# Mutating a minibinder against a Herbaspirillum SnoaL-like protein

The target was a SnoaL-like domain-containing protein from Herbaspirillum.

Target sequence: MSNLEQRVAALEAAEAIRQLKARYASLADQKYTTNYQRQPPLRMEKIALAQAACFTEDAIWEGGAEFGASLVGRDALAQWFMRSPWCYALHYYGSPEISVEGDVASARWRLWQIALREQTKKAVLLGALTYEEYARDQQGQWLCSRMRFEQTQMLPIDAGAFPLVTSFEQITDAAVRASSSTHL

Starting binder: MERFKSDKEFNAAMFKAFDLLLEGNPEGKAAVFRVADRATPDQAKELAWKTGTFYGVPFSDEELEEIAGAR

Predicted starting complex, target first:
């Protein structure tokens, strides 16, 4: 393979990995309705299976504990993904450092995630780094083979209550109400 | 106390405890501690991390340390 062909292949792999991560995040966010409710169990299962399909058959998912037990394989991942603790989430993965070597790759991602806890309906901001490994499968598809959380932080957003605004009409109504209010 | 034979068995028990937490069942916290009683040191650290990260509100820091296997 020529130097140019190797460079193009590495760029294509990096783009495929970015698209894989975007799909994973999109699926994670689809677990919630527009009314801040978890999807019904059957739909949740379908989404969790699709999330697990972003991983290799023998993929390893590790929490933040350096020596903690890992989840191994798509079935274990799907079972874990069904158990979202949120009633709303929005995952924003960015600023990846991607390294590609042939049919394998690694990356570090920055994660910011706003979420509402299912039980309390209170908002949190989760910040994390993830270390991830990827492999190209027999069909040429790039999949995540390892995901490990690093430097996880959880910040509650509960200093004063304010409603989430989910539509333009809600923003417009609040703005109209605020502009017509006069405090003496 | 009988340890879990495998990570697969541990994960199944942990997921059952998390189901109770997701339901808002008051037995959910106790279920997490029962899983901790059977966990290996590595399993206990993972249980504590997942519990604290995703279900931390009903657990104090002292409780999460106990789950992590201070024993």
């Amino acid at each position: 393979m020529s130097n140019l062909e190797q460079r193009v292949a590495a760029l294509e792999a990096a783009e495929a990995i970015r698209q894989l991560k975007a799909r994973y995040a999109s699926l994670a966010d689809q677990k919630y309705t527009t009314n801040y409710q978890r999807q019904p169990p059957l739909r949740m299962e379908k989404i969790a299976l699709a999330q697990a399909a972003c991983f290799t058959e023998d993929a390893i998912w590790e929490g933040g504990a350096e020596f903690g037990a890992s989840l191994v394989g798509r079935d274990a991942l799907a079972q874990w993904f069904m158990r979202s603790p949120w009633c709303y989430a929005l995952h924003y993965y960015g600023s990846p450092e991607i390294s590609v070597e042939g049919d394998v790759a690694s990356a570090r991602w920055r994660l910011w995630q706003i979420a509402l806890r299912e039980q309390t309906k209170k908002a949190v901001l989760l910040g994390a780094l993830t270390y991830e490994e990827y492999a190209r499968d027999q069909q040429g598809q790039w999949l995540c083979s390892r995901m490990r959380f690093e430097q996880t932080q959880m910040l509650p957003i509960d200093a004063g209550a304010f409603p989430l605004v989910t539509s333009f009409e809600q923003i417009t109504d609040a703005a109209v109400r605020a502009s017509s209010s006069t405090h003496l | 106390m009988e340890r879990f034979k495998s990570d697969k068995e541990f994960n199944a028990a942990m997921f059952k405890a998390f189901d109770l937490l997701l339901e808002g069942n008051p037995e959910g916290k106790a279920a997490v501690f029962r899983v901790a009683d059977r966990a290996t040191p590595d399993q206990a650290k993972e249980l504590a991390w997942k519990t604290g990260t995703f279900y931390g509100v009903p657990f104090s820091d002292e409780e999460l340390e106990e789950i992590a296997g201070a024993r």

All structures and binding changes described here were predicted by computation, not observed experimentally.

## Phe18 to Thr, Leu22 to Phe

With threonine in place of Phe18 and phenylalanine in place of Leu22, both in the binder's first helix, the mutant ranked lower than the starting design. Phe18 had packed against the target's Trp80, whereas the small threonine only grazed Arg83. Phe22 kept the target's Arg83 but traded Arg38 for Ser84 and Pro85. Lost aromatic packing was a plausible cost, though the mutations were not separated.

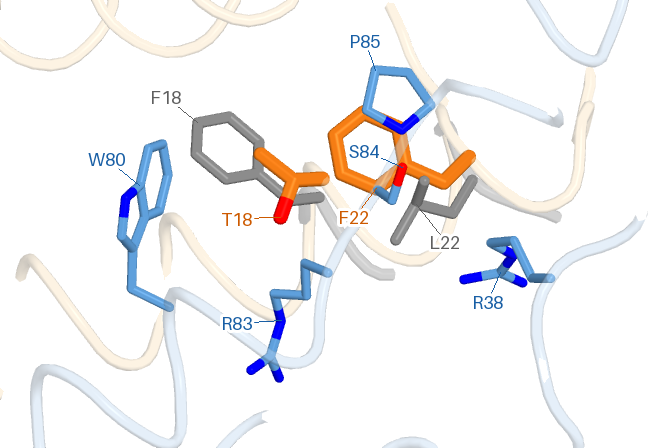
Thr18 and Phe22 near the target's Arg38, Trp80, Arg83, Ser84 and Pro85, with old side chains gray, new ones orange and target residues blue. Dashes in these pictures mark polar contacts in a single prediction; some don't hold up in repeat predictions, and the text doesn't count them.

## Phe15 to Lys, Asp42 to Gln

Lysine in place of Phe15, with glutamine in place of Asp42, ranked far lower and gave no reliable pose. From the first helix, Phe15 had lain against the target's Leu71, Gln79, Trp80 and Arg83, a largely nonpolar patch whose arginine could repel a lysine. Asp42, in the third helix, had contacted the target's Phe67 to Ala69 loop.

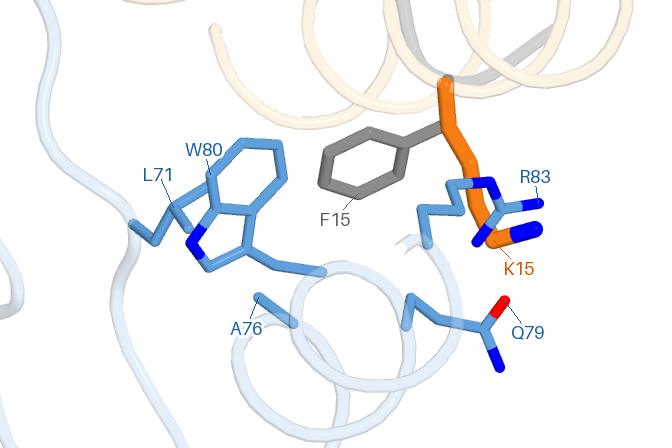
Lys15 overlaid on the starting pose, near the target's Leu71, Trp80 and Arg83.

## Phe15 to Tyr, Gly24 to Ala

A mutant carrying tyrosine in place of Phe15 and alanine in place of Gly24 also ranked far lower, and could not be placed with confidence. The added hydroxyl may have fitted poorly by the target's Trp80. Alternatively, the binder's loop may have needed the flexibility of Gly24, which itself only brushed the target's Gln119.

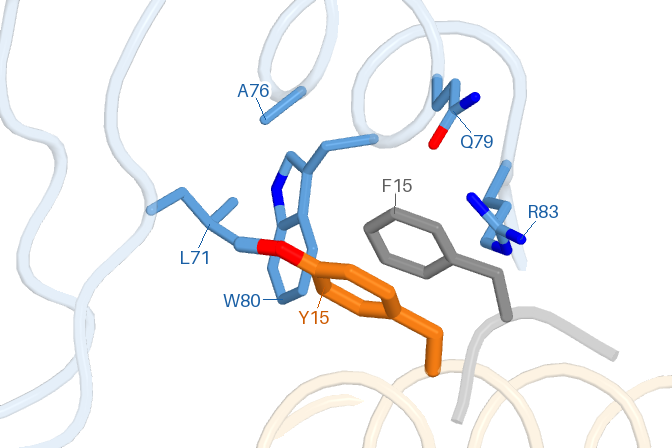
Tyr15 beside the target's Leu71, Gln79, Trp80 and Arg83.

## Leu21 to Gln, Phe54 to Met

Putting glutamine in place of Leu21 and methionine in place of Phe54 gave a far lower ranking, with no dependable complex. Leu21 had made a backbone hydrogen bond to the target's Gln119, while Phe54, in the third helix, had packed against its Trp80, Pro85 and Trp86. Either a polar residue at 21 or the loss of the ring could have been responsible.

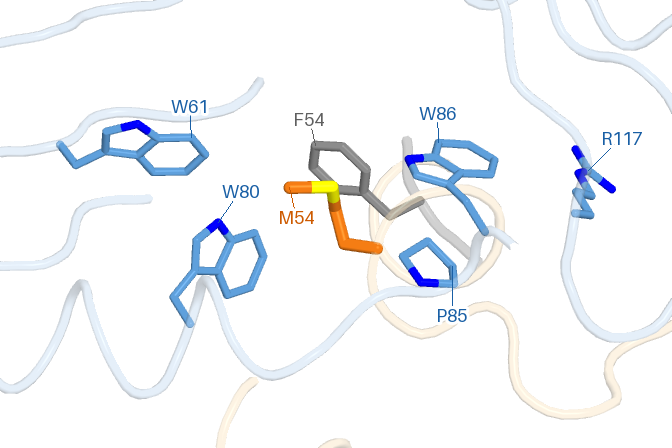
Met54 among the target's Trp80, Pro85, Trp86 and Arg117.

## Phe10 to Leu, Gly24 to Thr

Leucine in place of Phe10, together with threonine in place of Gly24, ranked far lower and left the pose uncertain. Phe10, in the first helix, had rested on the target's Ala69. Both mutants that replaced Gly24 had now fared badly, suggesting a backbone shape that needed glycine, although each carried another mutation.

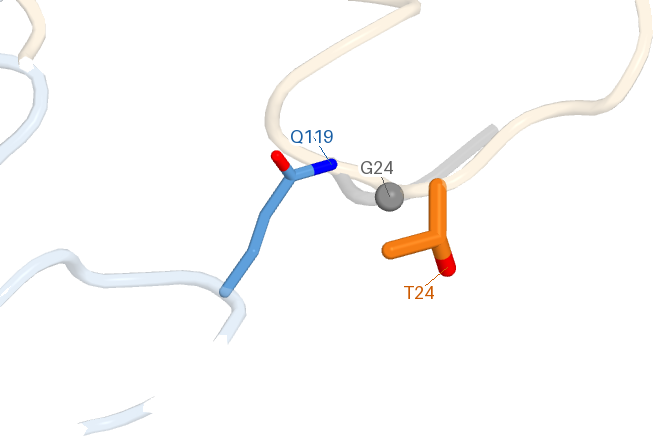
Thr24 superimposed on the starting pose, near the target's Gln119.

## Glu46 to Asp, Pro58 to Glu

The mutant with aspartate in place of Glu46 and glutamate in place of Pro58 ranked higher and became the parent sequence. In the third helix, the shorter Asp46 still packed on the target's Gly68 and Ala69 but gave up a hydrogen bond to the Gly63 backbone. Glu58, in a loop, lost proline's marginal contact with the target's Gln119. These contacts did not explain the gain.

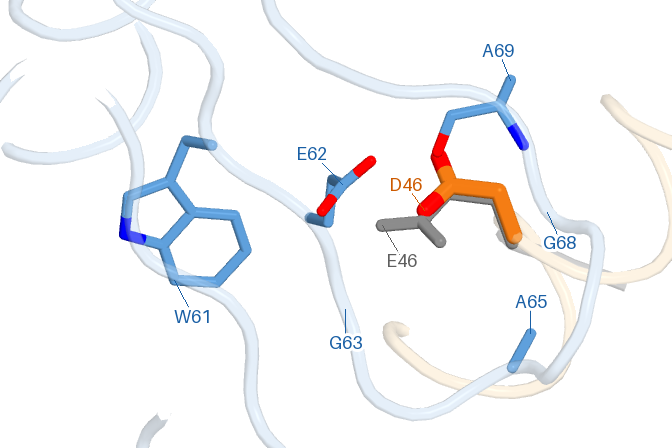
Asp46 beside the target's Gly63, Gly68 and Ala69.

## Phe15 to Ala

Alanine in place of Phe15 ranked far lower than the new parent sequence, and no convincing pose emerged. This lone mutation pointed directly to the importance of the ring, since a methyl group could hardly cover the target's surface from Leu71 to Arg83.

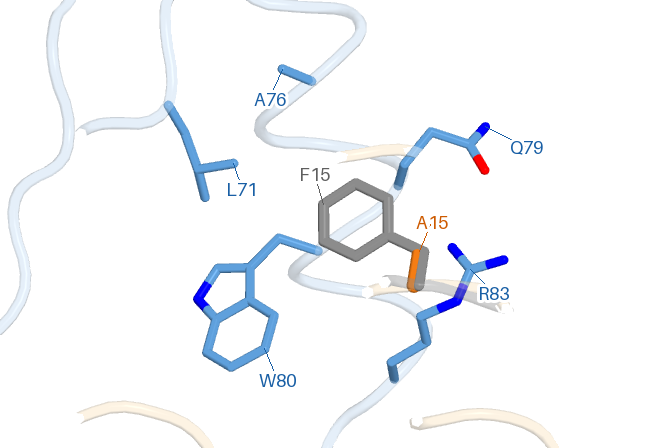
Ala15 laid onto the parent's pose, facing the target's Leu71, Gln79, Trp80 and Arg83.

## Glu23 to Tyr, Lys50 to Tyr

With tyrosine in place of both Glu23 and Lys50, the mutant ranked far lower and had no trustworthy pose. Glu23, in the first helix, had scarcely reached the target. Lys50, in the third, had packed against its Trp61 and Trp80, where a rigid ring may have fitted less easily than a flexible chain.

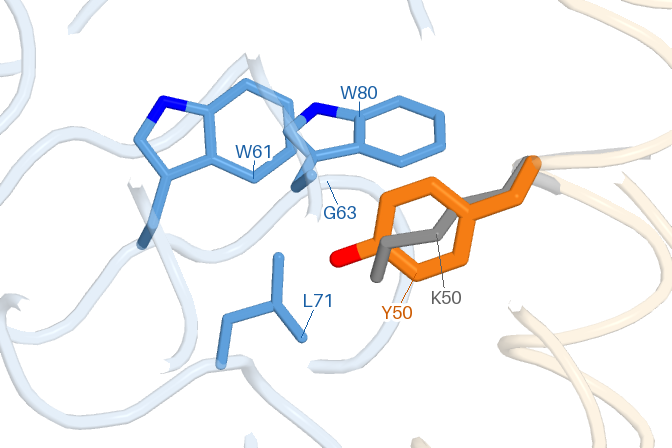
Tyr50 near the target's Trp61, Leu71 and Trp80.

## Phe15 to Leu

Leucine in place of Phe15 ranked far lower. It still met the target's Trp80 and Arg83, but lost Leu71, Gln79 and the backbone hydrogen bond to Arg83. The binder's Tyr55 also lost its hydrogen bond to that arginine's backbone. Hydrophobicity alone was evidently not enough, and the site seemed to need phenylalanine's size and flat shape.

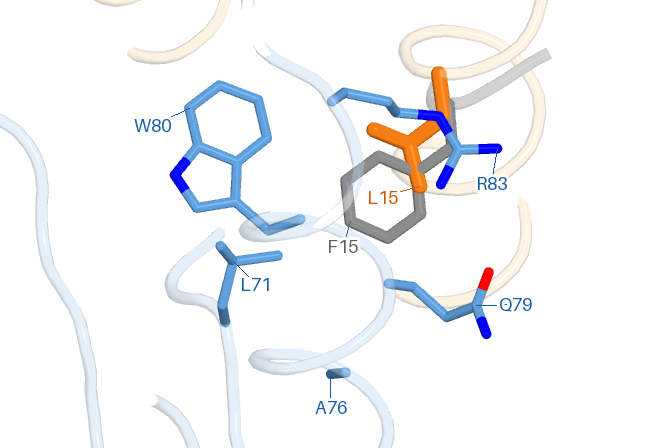
Leu15 with the target's Leu71, Gln79, Trp80 and Arg83.

## Lys50 to Ile

Isoleucine in place of Lys50 ranked lower, although it packed on the same target residues, Trp61 and Trp80. Elsewhere, some contacts formed, while the binder's Asn11 and Leu22 lost the target's Leu71 and Arg38, respectively. Lysine's unbranched chain and positive charge may have suited the tryptophan rings better.

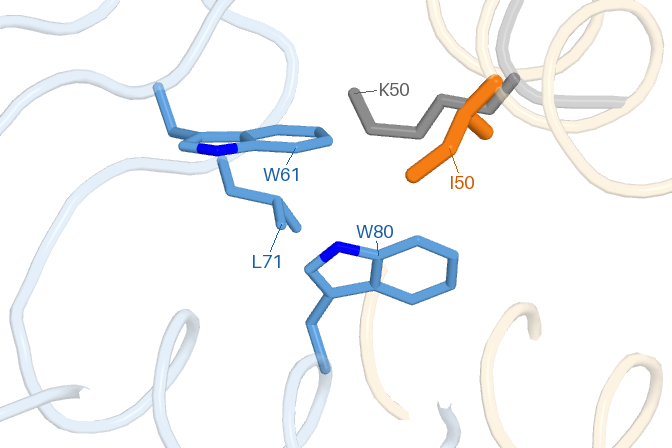
Ile50 near the target's Trp61, Leu71 and Trp80.

## Phe54 to Met, Ala68 to Leu

Methionine in place of Phe54, this time with leucine in place of Ala68, ranked far higher, and both mutations entered the parent sequence. Met54 kept the packing on the target's Trp80 and the backbone hydrogen bond to Arg117, but exchanged Pro85 and Trp86 for Leu126. New backbone hydrogen bonds joined the binder's Asp46 and Thr53 to the target's Phe67 and Arg117, respectively. Position 68, in the binder's fourth helix, had no stable target contact before or after. This mutant alone could not show which mutation helped.

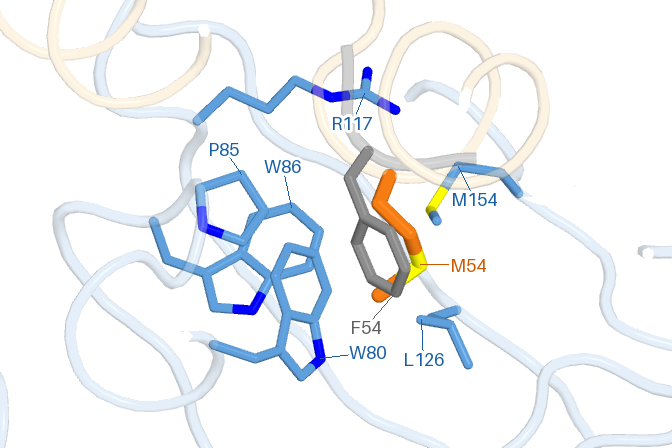
Met54 with the target's Trp80, Pro85, Trp86, Arg117 and Leu126.

## Asp46 to Phe

With phenylalanine in place of Asp46, the ranking fell far lower and the model found no reliable pose. Asp46 had sat against the target's Ala69, backbone to backbone with Phe67. A bulky ring probably crowded that close approach.

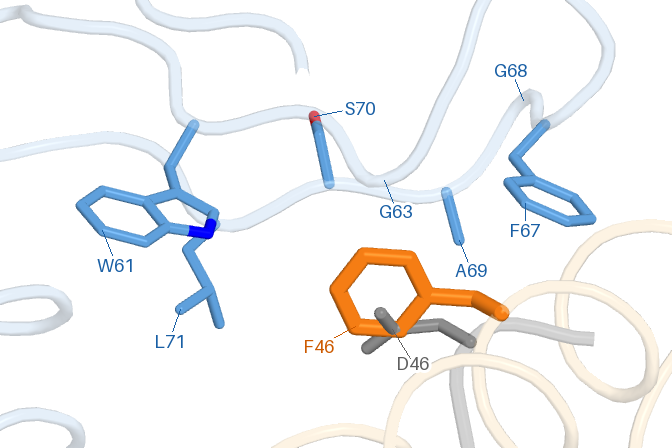
Phe46 by the target's Phe67, Gly68 and Ala69.

## Phe18 to Leu, Leu21 to Ala

Leucine in place of Phe18 and alanine in place of Leu21 together ranked far lower. Leu18 only skimmed the target's Trp80, on which the ring had packed, and position 21 remained marginal at Gln119. The binder's Phe15 and Asp19 also lost contacts with the target's Arg83, suggesting that the smaller side chains had unsettled the first helix.

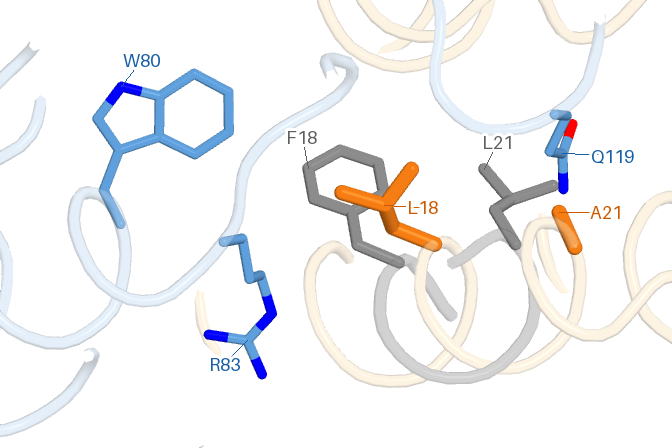
Leu18 and Ala21 near the target's Trp80, Arg83 and Gln119.

## Asp19 to Phe, Lys45 to Val

The mutant with phenylalanine in place of Asp19 and valine in place of Lys45 ranked far lower, its position on the target unresolved. Asp19, in the first helix, had formed a salt bridge with the target's Arg83, which phenylalanine could not make. Valine may also have been too short to reproduce the packing of Lys45, in the third helix, on the target's Phe67.

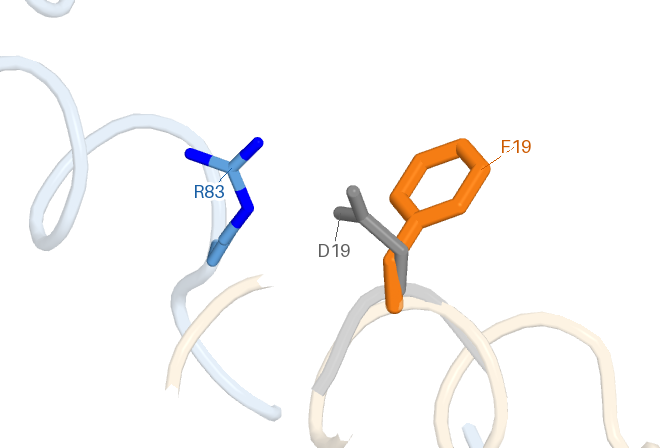
Phe19 overlaid on the parent's pose, beside the target's Arg83.

## Asp19 to Glu, Leu22 to Met

Glutamate in place of Asp19, with methionine in place of Leu22, ranked far lower and yielded no credible pose. The charge was preserved, so the salt bridge may have depended on aspartate's length. Equally, methionine may have disturbed the fit that Leu22 had against the target's Arg38, Arg83 and Glu118.

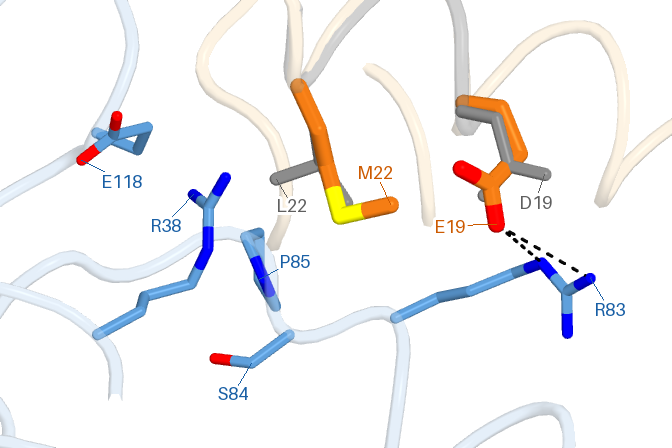
Glu19 and Met22 near the target's Arg38, Arg83 and Glu118.

## Met54 to Phe

Restoring phenylalanine in place of Met54 ranked higher, and the mutation was kept. The ring retained the target's Trp80 and the backbone hydrogen bond to Arg117, but not Leu126. The binder's Leu22 gained a backbone hydrogen bond to the target's Gln119, and its Trp49 reached Glu62. Aromatic packing on Trp80 may have been the advantage. The earlier large gain therefore appeared to come from Leu68, perhaps through stabilizing the binder's own fold.

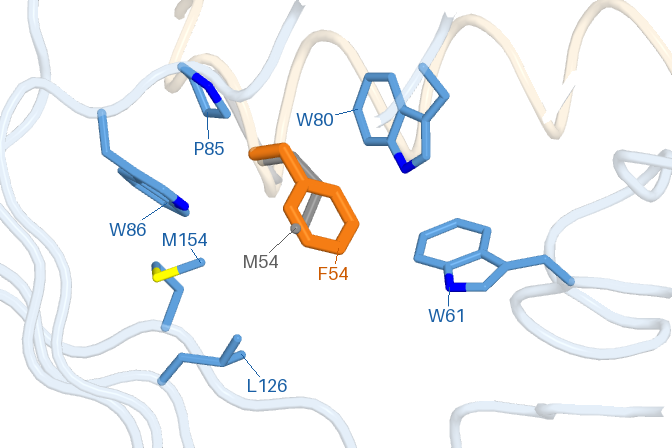
Phe54 near the target's Trp61, Trp80, Pro85 and Leu126.

## What the target wants from a binder

That mutant was the best design overall. It differed from the start by Asp46, Glu58 and Leu68, ranked far higher, and had a confidently predicted interface.

Final binder: MERFKSDKEFNAAMFKAFDLLLEGNPEGKAAVFRVADRATPDQAKDLAWKTGTFYGVEFSDEELEEILGAR

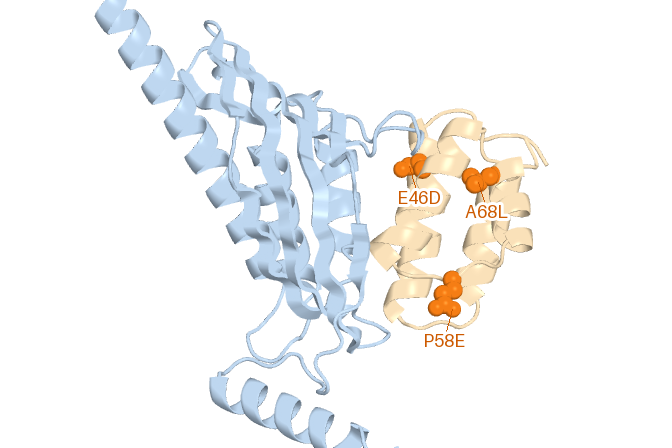
The final complex, with the target pale blue, the binder pale orange and the side chains that differ from the start as orange spheres.

The predictions favored an interface built by the binder's first and third helices around the target's Trp80 and Arg83. Single mutations supported phenylalanine at binder positions 15 and 54 and lysine at 50, all against Trp80, and aspartate rather than a bulky ring at 46, beside the target's Phe67 to Ala69 loop. Paired mutations gave weaker support for keeping the binder's Phe18 on Trp80, Asp19 and Leu22 on Arg83, and Leu21 and Gly24 unchanged. Its Trp49 and Tyr55 contributed further aromatic packing but were never varied.

The main things the predictions disfavored were shrinking the phenylalanines, crowding position 46 and replacing Lys50 with a branched or aromatic residue. They also favored leucine at binder position 68, so residues away from the interface deserve attention too.